Q: The starting design is a nanobody against a polyhydroxyalkanoic acid system protein from Myxococcota.

Target: MKTHKIPHDLDLDLAKLAARKAAEAYGERFAEYNYKANWVRDDRVELSFEVMGKRLDGAMTVKPRQLDLELDVPFMFRPFQSKAISLIEREALSWIEKARKGELS

Starting design: EVQLVESGGGLVQPGRSLTLSCAASGFTVSTSIMGWYRQAPGKQRELVAAILLGLAVYADSVKGRFTISRDNAKNSIYLQMNSLRPEDTALYYCARIVFEDDNSPYPYWGQGTQVTVSS

Folding the sequences together gives this model.
Amino acid sequence: MKTHKIPHDLDLDLAKLAARKAAEAYGERFAEYNYKANWVRDDRVELSFEVMGKRLDGAMTVKPRQLDLELDVPFMFRPFQSKAISLIEREALSWIEKARKGELS
Amino acid sequence: EVQLVESGGGLVQPGRSLTLSCAASGFTVSTSIMGWYRQAPGKQRELVAAILLGLAVYADSVKGRFTISRDNAKNSIYLQMNSLRPEDTALYYCARIVFEDDNSPYPYWGQGTQVTVSS
């Protein structure tokens, strides 16, 4: 499993709030995939969803200057992994920008 | 029962466009890896495009010209083929790509639709 690092310049508490809001928002978008988000610490969320009977697992860790994204995808999904990482990075940067503007409601 | 029914093939001139459709039944397209393969005479069947959760991948020979898409309400996928070339001539198959525990792909194929690009 490889960690992808996404830099941010937010205060740590604000970054954690942004991550909470993002995880909530994706619950609506991915409900049909049995999406689950489990906050195992205040700075780390474990994510999963199911496609074709296979689980896709991931985690996001909120650090002072970066977000660490971990993905553990079955072999059948590996051709899409770099596209998925790029999409997730764009979404994370969008949430960082919302947080910077005070728009997290 | 899983069924895949391709349509939209035909004879077209080089440089023109064509849209292939694939109607699926017996499973849900939105939660599957779906793809288009093609086979030209005397050649191996090759992956042209695949889609999962709105993420698309393409063979190098079709990048920028072909677009795979999905319509969840119709349980269908499409292949928009622009700037067609004679080398795109092939039988095009819609596929559901599944993997068993052994990590080997087992595509389920439709019957195919013929695309012929000729002057």

How does it sit on the target?

A: It has no reliably predicted placement. All structures and binding effects here are computed, and none of these binders has been made or assayed. Positions run sequentially along each chain, without antibody numbering.

Q: The first round changes the binder's S to G at position 30, in CDR1, and L to N at position 55, in CDR2. What happens?

A: Predicted affinity decreases, so the start remains the working design. Neither version settles convincingly on the target, so contacts cannot explain why.

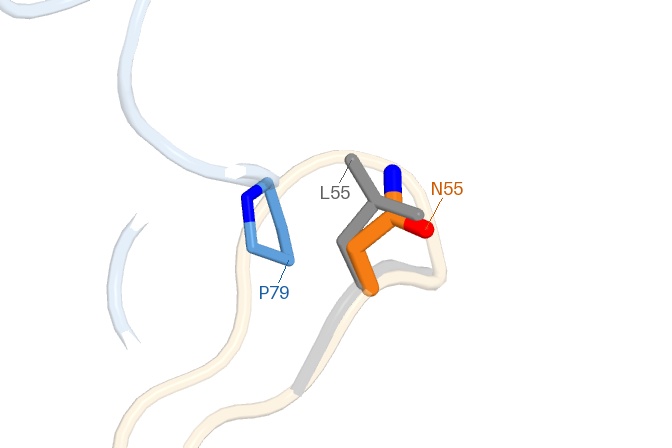
L to N at position 55 near target P79, with the old binder overlaid on the new pose, the old side chain gray, the new orange and target residues blue. Dashes in these pictures mark polar contacts in a single prediction; the description keeps to bonds found in a majority of the models.

Q: What about F to L at position 99 with D to S at position 101, both in CDR3?

A: This pair decreases predicted affinity and is dropped. Placement is uncertain before and after, and neither substitution can be singled out.

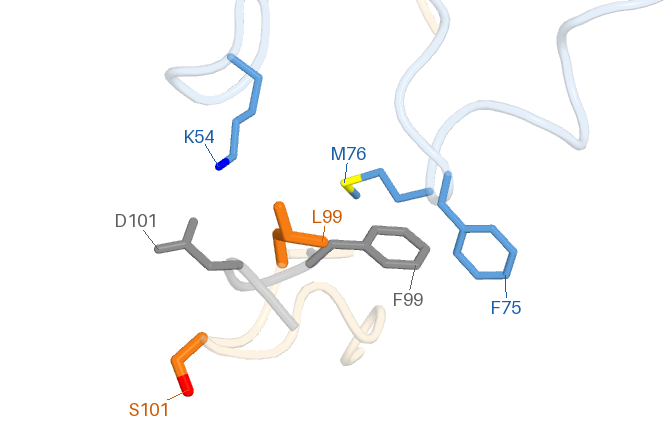
F to L at position 99 and D to S at position 101, with target K54, F75 and M76.

Q: And A to G at position 56, in CDR2, with N to T at position 103, in CDR3?

A: Predicted affinity is about the same, still without a dependable pose. The start stays.

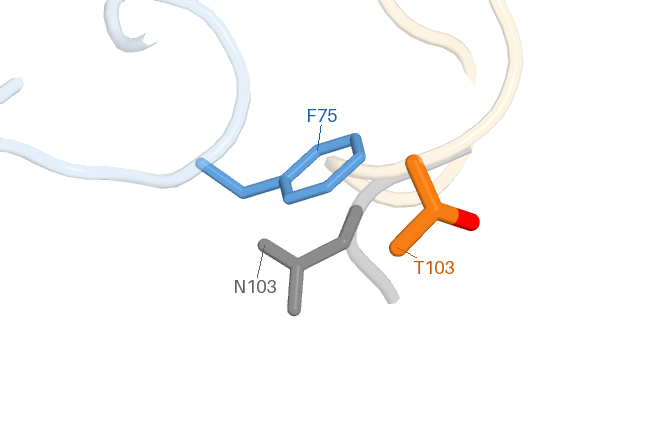
N to T at position 103, with target F75.

Q: Next come I to L at position 33, in CDR1, and L to I at position 53, in CDR2. What follows?

A: Neither old residue has assignable contacts. Predicted affinity increases greatly, and this becomes the working design. The binder now has a defined pose, with L33 against target M52 and F80, and I53 against target Y33 and V51. Both substitutions move a branch in a hydrophobic side chain, suggesting a better fit of shapes, though this round cannot divide the credit.

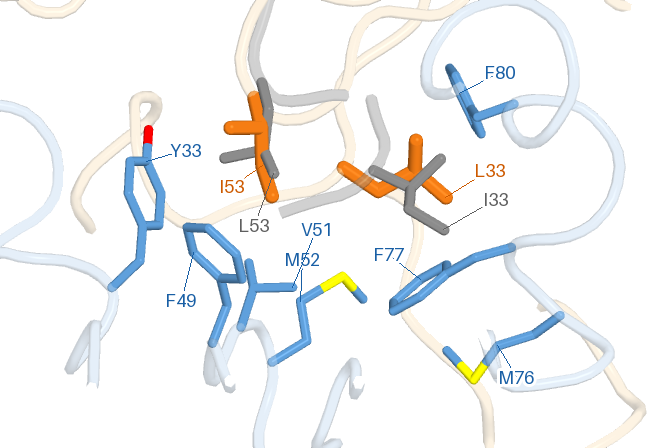
I to L at position 33 and L to I at position 53, with target Y33, V51, M52 and F80.

Q: How about L to F at position 33 with I to Y at position 51, in CDR2?

A: Binder L33 rests on target M52 and F80, while I51 only grazes that F80. Predicted affinity decreases sharply, and the pair is discarded. The pose becomes uncertain, perhaps because one or both rings are too bulky.

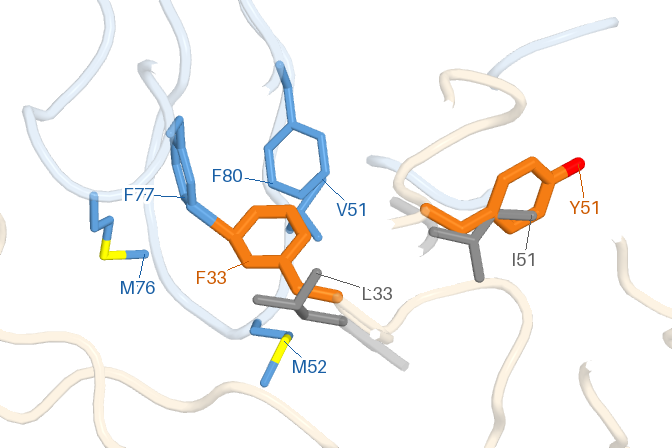
L to F at position 33 and I to Y at position 51, with target M52, F77 and F80.

Q: What does S to H at position 30 do?

A: Binder S30 hydrogen bonds to target E32 and has a backbone hydrogen bond with target Y33. Predicted affinity decreases, so serine stays. Histidine keeps those bonds and leans on E32, but binder T31 loses its packing against both target residues. The larger ring probably displaces its neighbor.

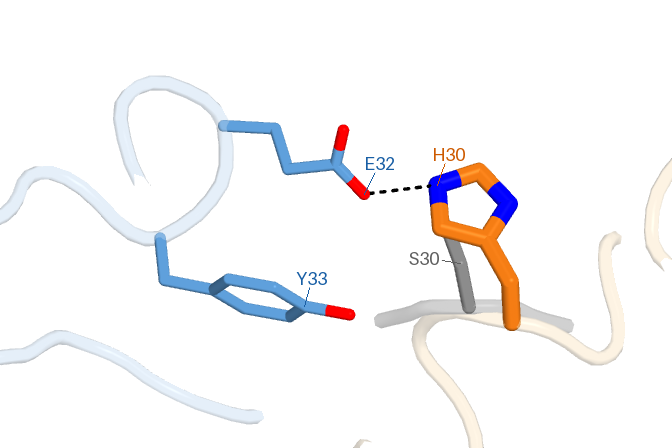
S to H at position 30, with target E32 and Y33.

Q: And G to E at position 54, in CDR2?

A: The glycine has no lasting target contact. Predicted affinity increases, and E54 joins the working design. It forms a salt bridge with target R29 and lies against target F30, while binder I53 shifts from target V51 to F30. Pairing an acid with that arginine likely helps, as may the added packing.

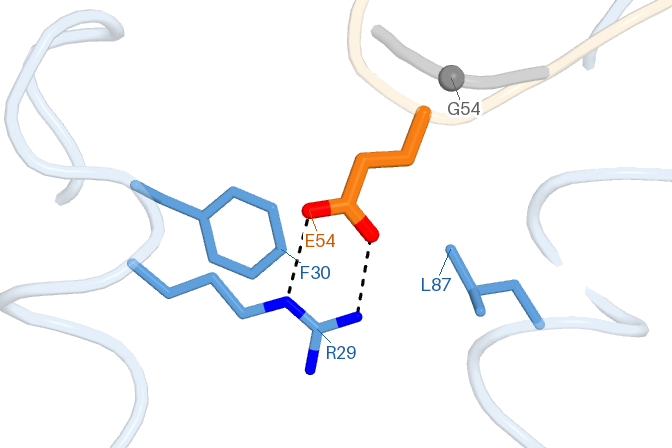
G to E at position 54, with target R29, F30 and L87.

Q: What comes of L to W at position 52 with A to F at position 56?

A: In CDR2, L52 nestles against target V51, F77 and F80, and A56 brushes target F80 and K83. There is a large decrease in predicted affinity, so neither is kept. No reliable pose remains, plausibly because the added bulk crowds this hydrophobic patch.

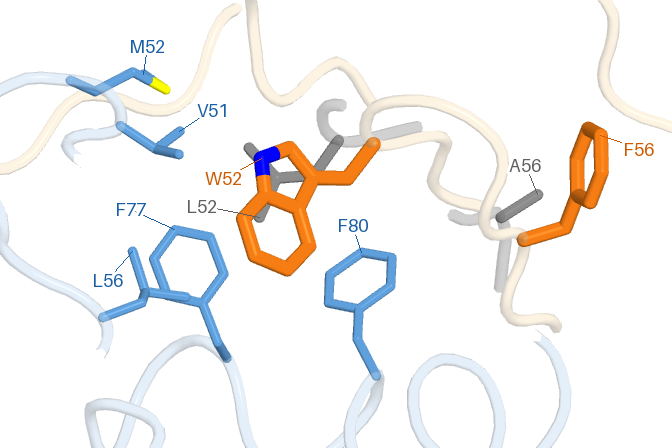
L to W at position 52 and A to F at position 56, with target V51, F77 and F80.

Q: What about L to I at position 33 with F to Y at position 99?

A: Binder L33 touches target M52 and F80, and F99 touches target M76. Predicted affinity decreases, leaving the working design unchanged. Isoleucine adds target F77, tyrosine adds a hydrogen bond to the target M76 backbone, and more packing appears elsewhere. These gains do not explain the result.

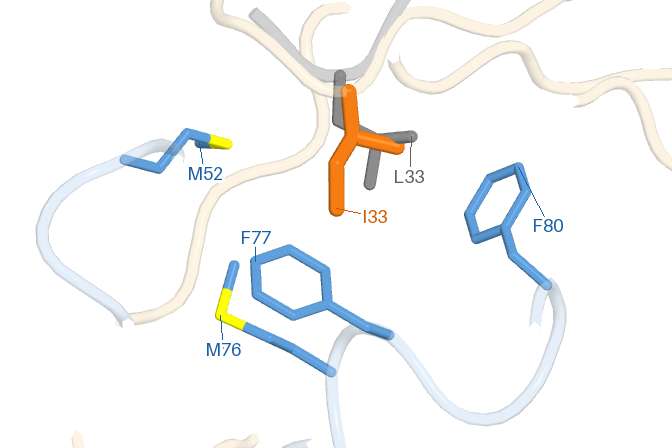
L to I at position 33, with target M52, M76, F77 and F80.

Q: And S to G at position 30 alone?

A: Serine bonds with target E32 and Y33. With glycine, predicted affinity decreases, so S30 is retained. The backbone bond with Y33 survives and the bond to E32 goes. That loss need not be the cause, since glycine may also loosen the loop.

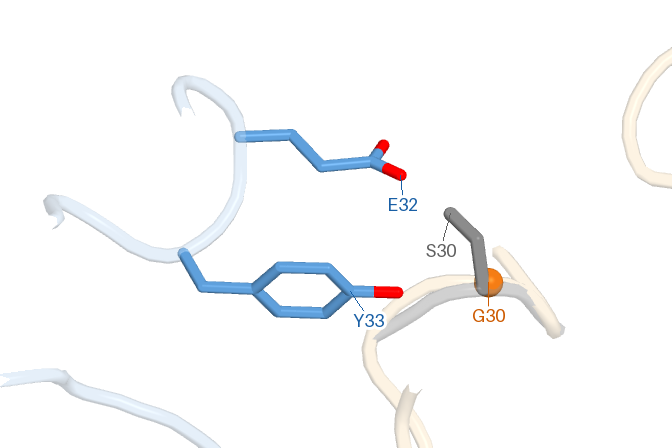
S to G at position 30, with target E32 and Y33.

Q: How does A to T at position 50, in CDR2, fare?

A: Alanine scarcely reaches target F80. Predicted affinity holds about level, and A50 stays. Threonine makes equally faint contact, which probably explains the indifference.

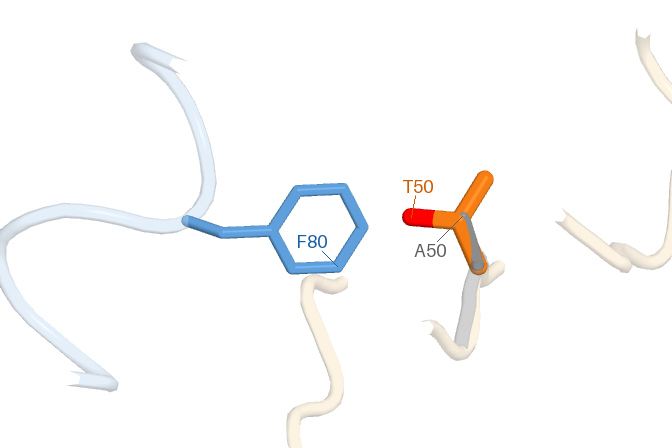
A to T at position 50, with target F80.

Q: What happens with F to V at position 99?

A: The phenylalanine lies against target M76. Predicted affinity decreases, and valine is set aside. It still reaches M76, but a small branched side chain presumably covers methionine less well than a flat ring.

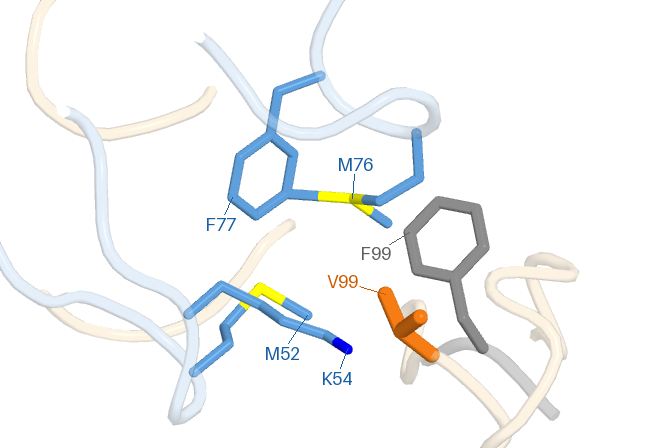
F to V at position 99, with target M52, M76 and F77.

Q: And F to R at position 99?

A: Replacing that same ring on target M76 again decreases predicted affinity, so F99 remains. Arginine touches M76 and binder I53 regains target V51, but binder L33 loses target M52 and binder L52 loses V51. A long, charged side chain may unsettle the hydrophobic cluster.

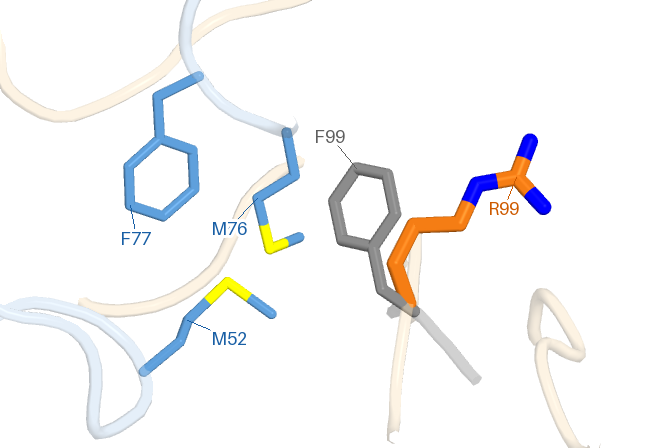
F to R at position 99, with target M52, M76 and F77.

Q: What does N to D at position 103 bring?

A: Asparagine only skims target F75. Predicted affinity increases, and D103 enters the working design. It sits against target M76, while binder F99 extends its contacts to target M52 and F77. No salt bridge appears, so the benefit may come from better seating of CDR3.

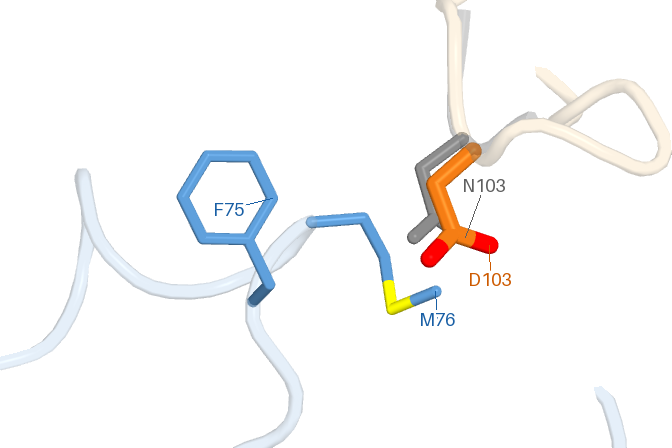
N to D at position 103, with target F75 and M76.

Q: What about L to I at position 33 by itself?

A: Leucine contacts target M52 and F80. Predicted affinity decreases steeply, so L33 is kept. Isoleucine adds target F77, and binder I53 and V98 pick up target V51 and M52 respectively, but binder F99 loses M52 and F77. Branching next to the backbone seems to suit this site poorly, perhaps by disturbing the neighbors' packing.

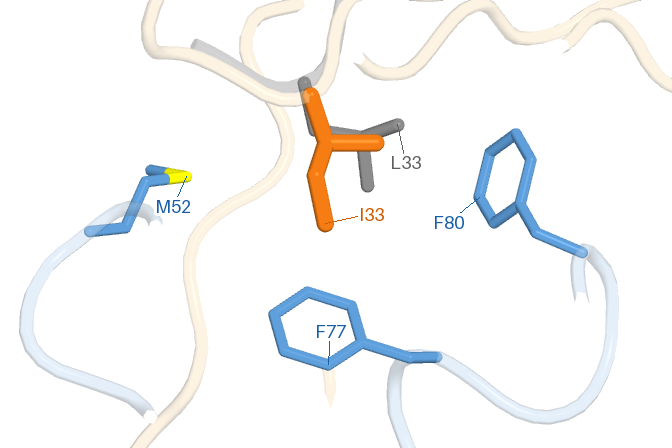
L to I at position 33, with target M52, F77 and F80.

Q: And F to Y at position 99 with D to T at position 103?

A: Binder F99 spans target M52, M76 and F77, and D103 meets M76. The round decreases predicted affinity and is not carried forward. Tyrosine touches M76 and bonds to its backbone but lets go of M52 and F77, while threonine moves to target F75. The lost packing may be responsible, and either substitution could cause it.

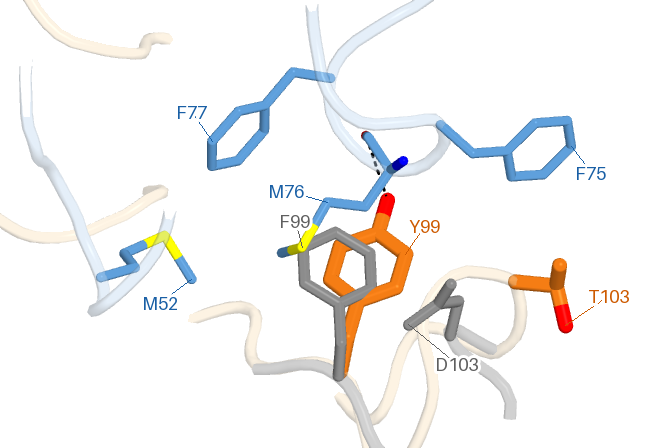
F to Y at position 99 and D to T at position 103, with target M52, F75, M76 and F77.

Q: How do I to L at position 53 and E to G at position 54 fare together?

A: Binder I53 rests on target F30 and Y33, and E54 engages target R29 and F30. Predicted affinity decreases greatly, so the working design stands. Leucine touches target Y33 and V51, and glycine holds nothing steadily. Losing both the salt bridge and the packing against F30 is the likely cost.

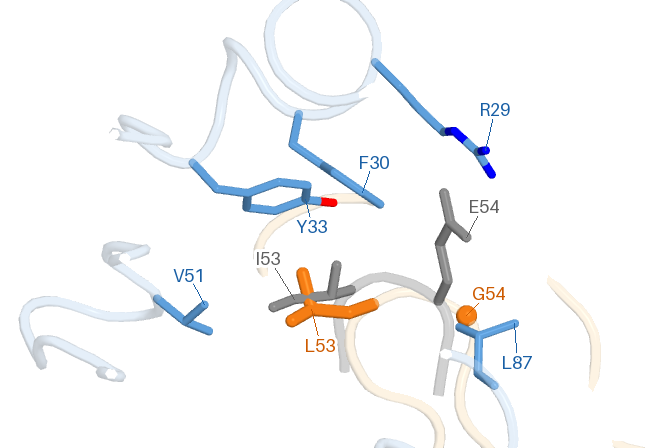
I to L at position 53 and E to G at position 54, with target R29, F30, Y33 and V51.

Q: What about S to T at position 30?

A: Serine has its hydrogen bonds with target E32 and Y33. Predicted affinity is essentially unchanged, and S30 stays. Threonine keeps only the backbone bond with Y33, and binder T31 loses contact with E32. The E32 bond thus looks dispensable, and a small side chain may matter more.

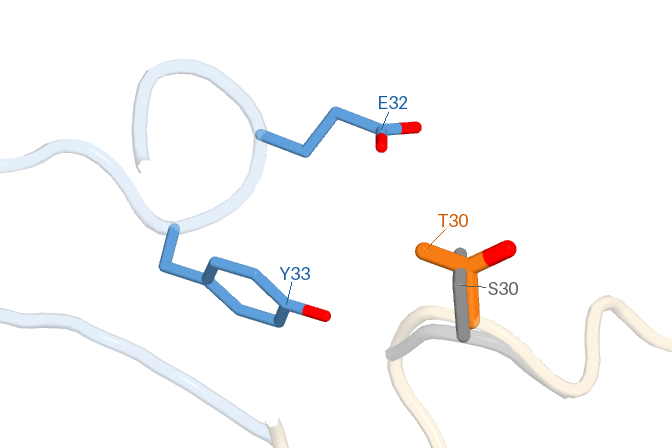
S to T at position 30, with target E32 and Y33.

Q: And A to E at position 50?

A: Alanine lies at the fringe of target F80. Predicted affinity hardly moves, and the substitution is not adopted. Glutamate also just brushes F80, suggesting this position contributes little.

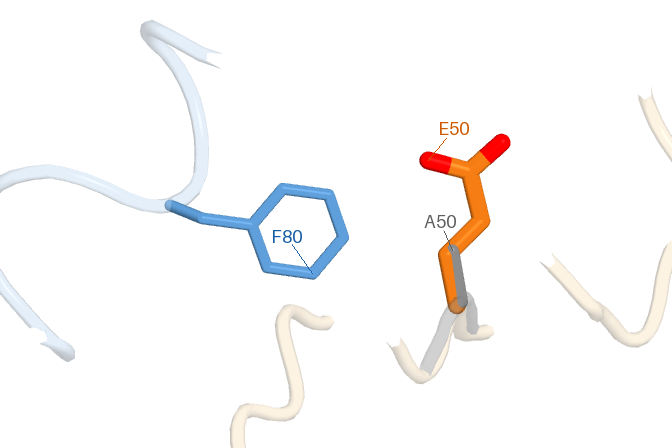
A to E at position 50, with target F80.

Q: Which design ranks highest overall?

A: It is the one carrying I to L at position 33, L to I at position 53, G to E at position 54 and N to D at position 103. Its predicted affinity is far above the start's, and its interface is modelled with confidence.

Final design: EVQLVESGGGLVQPGRSLTLSCAASGFTVSTSLMGWYRQAPGKQRELVAAILIELAVYADSVKGRFTISRDNAKNSIYLQMNSLRPEDTALYYCARIVFEDDDSPYPYWGQGTQVTVSS

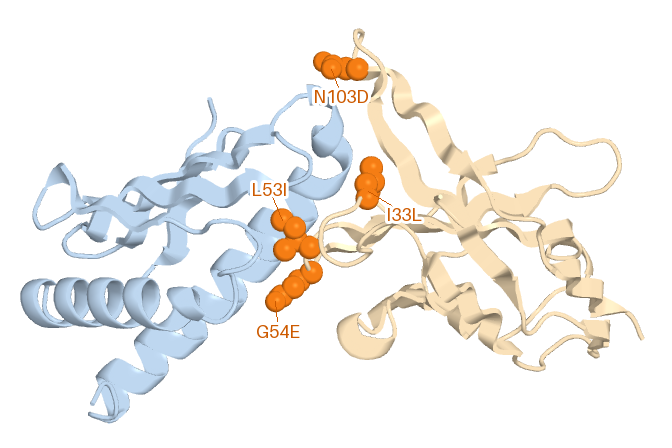
The final complex, with the target pale blue, the binder pale orange and side chains that differ from the start as orange spheres.

Q: What does this target want from a binder?

A: The predictions favor closely fitted hydrophobic side chains over target V51, M52, M76, F77 and F80: leucine at binder positions 33 and 52, and phenylalanine at 99. Binder L55 extends that surface along target F80, K83, A84 and L87, and binder V57 also meets F80, though neither is varied alone.

Around this core, they favor isoleucine at binder position 53 against target F30 and Y33, glutamate at 54 opposite target R29, and aspartate at 103 beside target M76. Serine or threonine suits binder position 30, which with T31 faces target E32 and Y33. Binder position 50 tolerates threonine or glutamate without gain.

In the binder, the predictions disfavor isoleucine at 33, glycine or histidine at 30, valine or arginine at 99, and paired aromatic substitutions at 33 and 51 or at 52 and 56. Side-chain shape appears to matter more than extra bulk or extra contacts.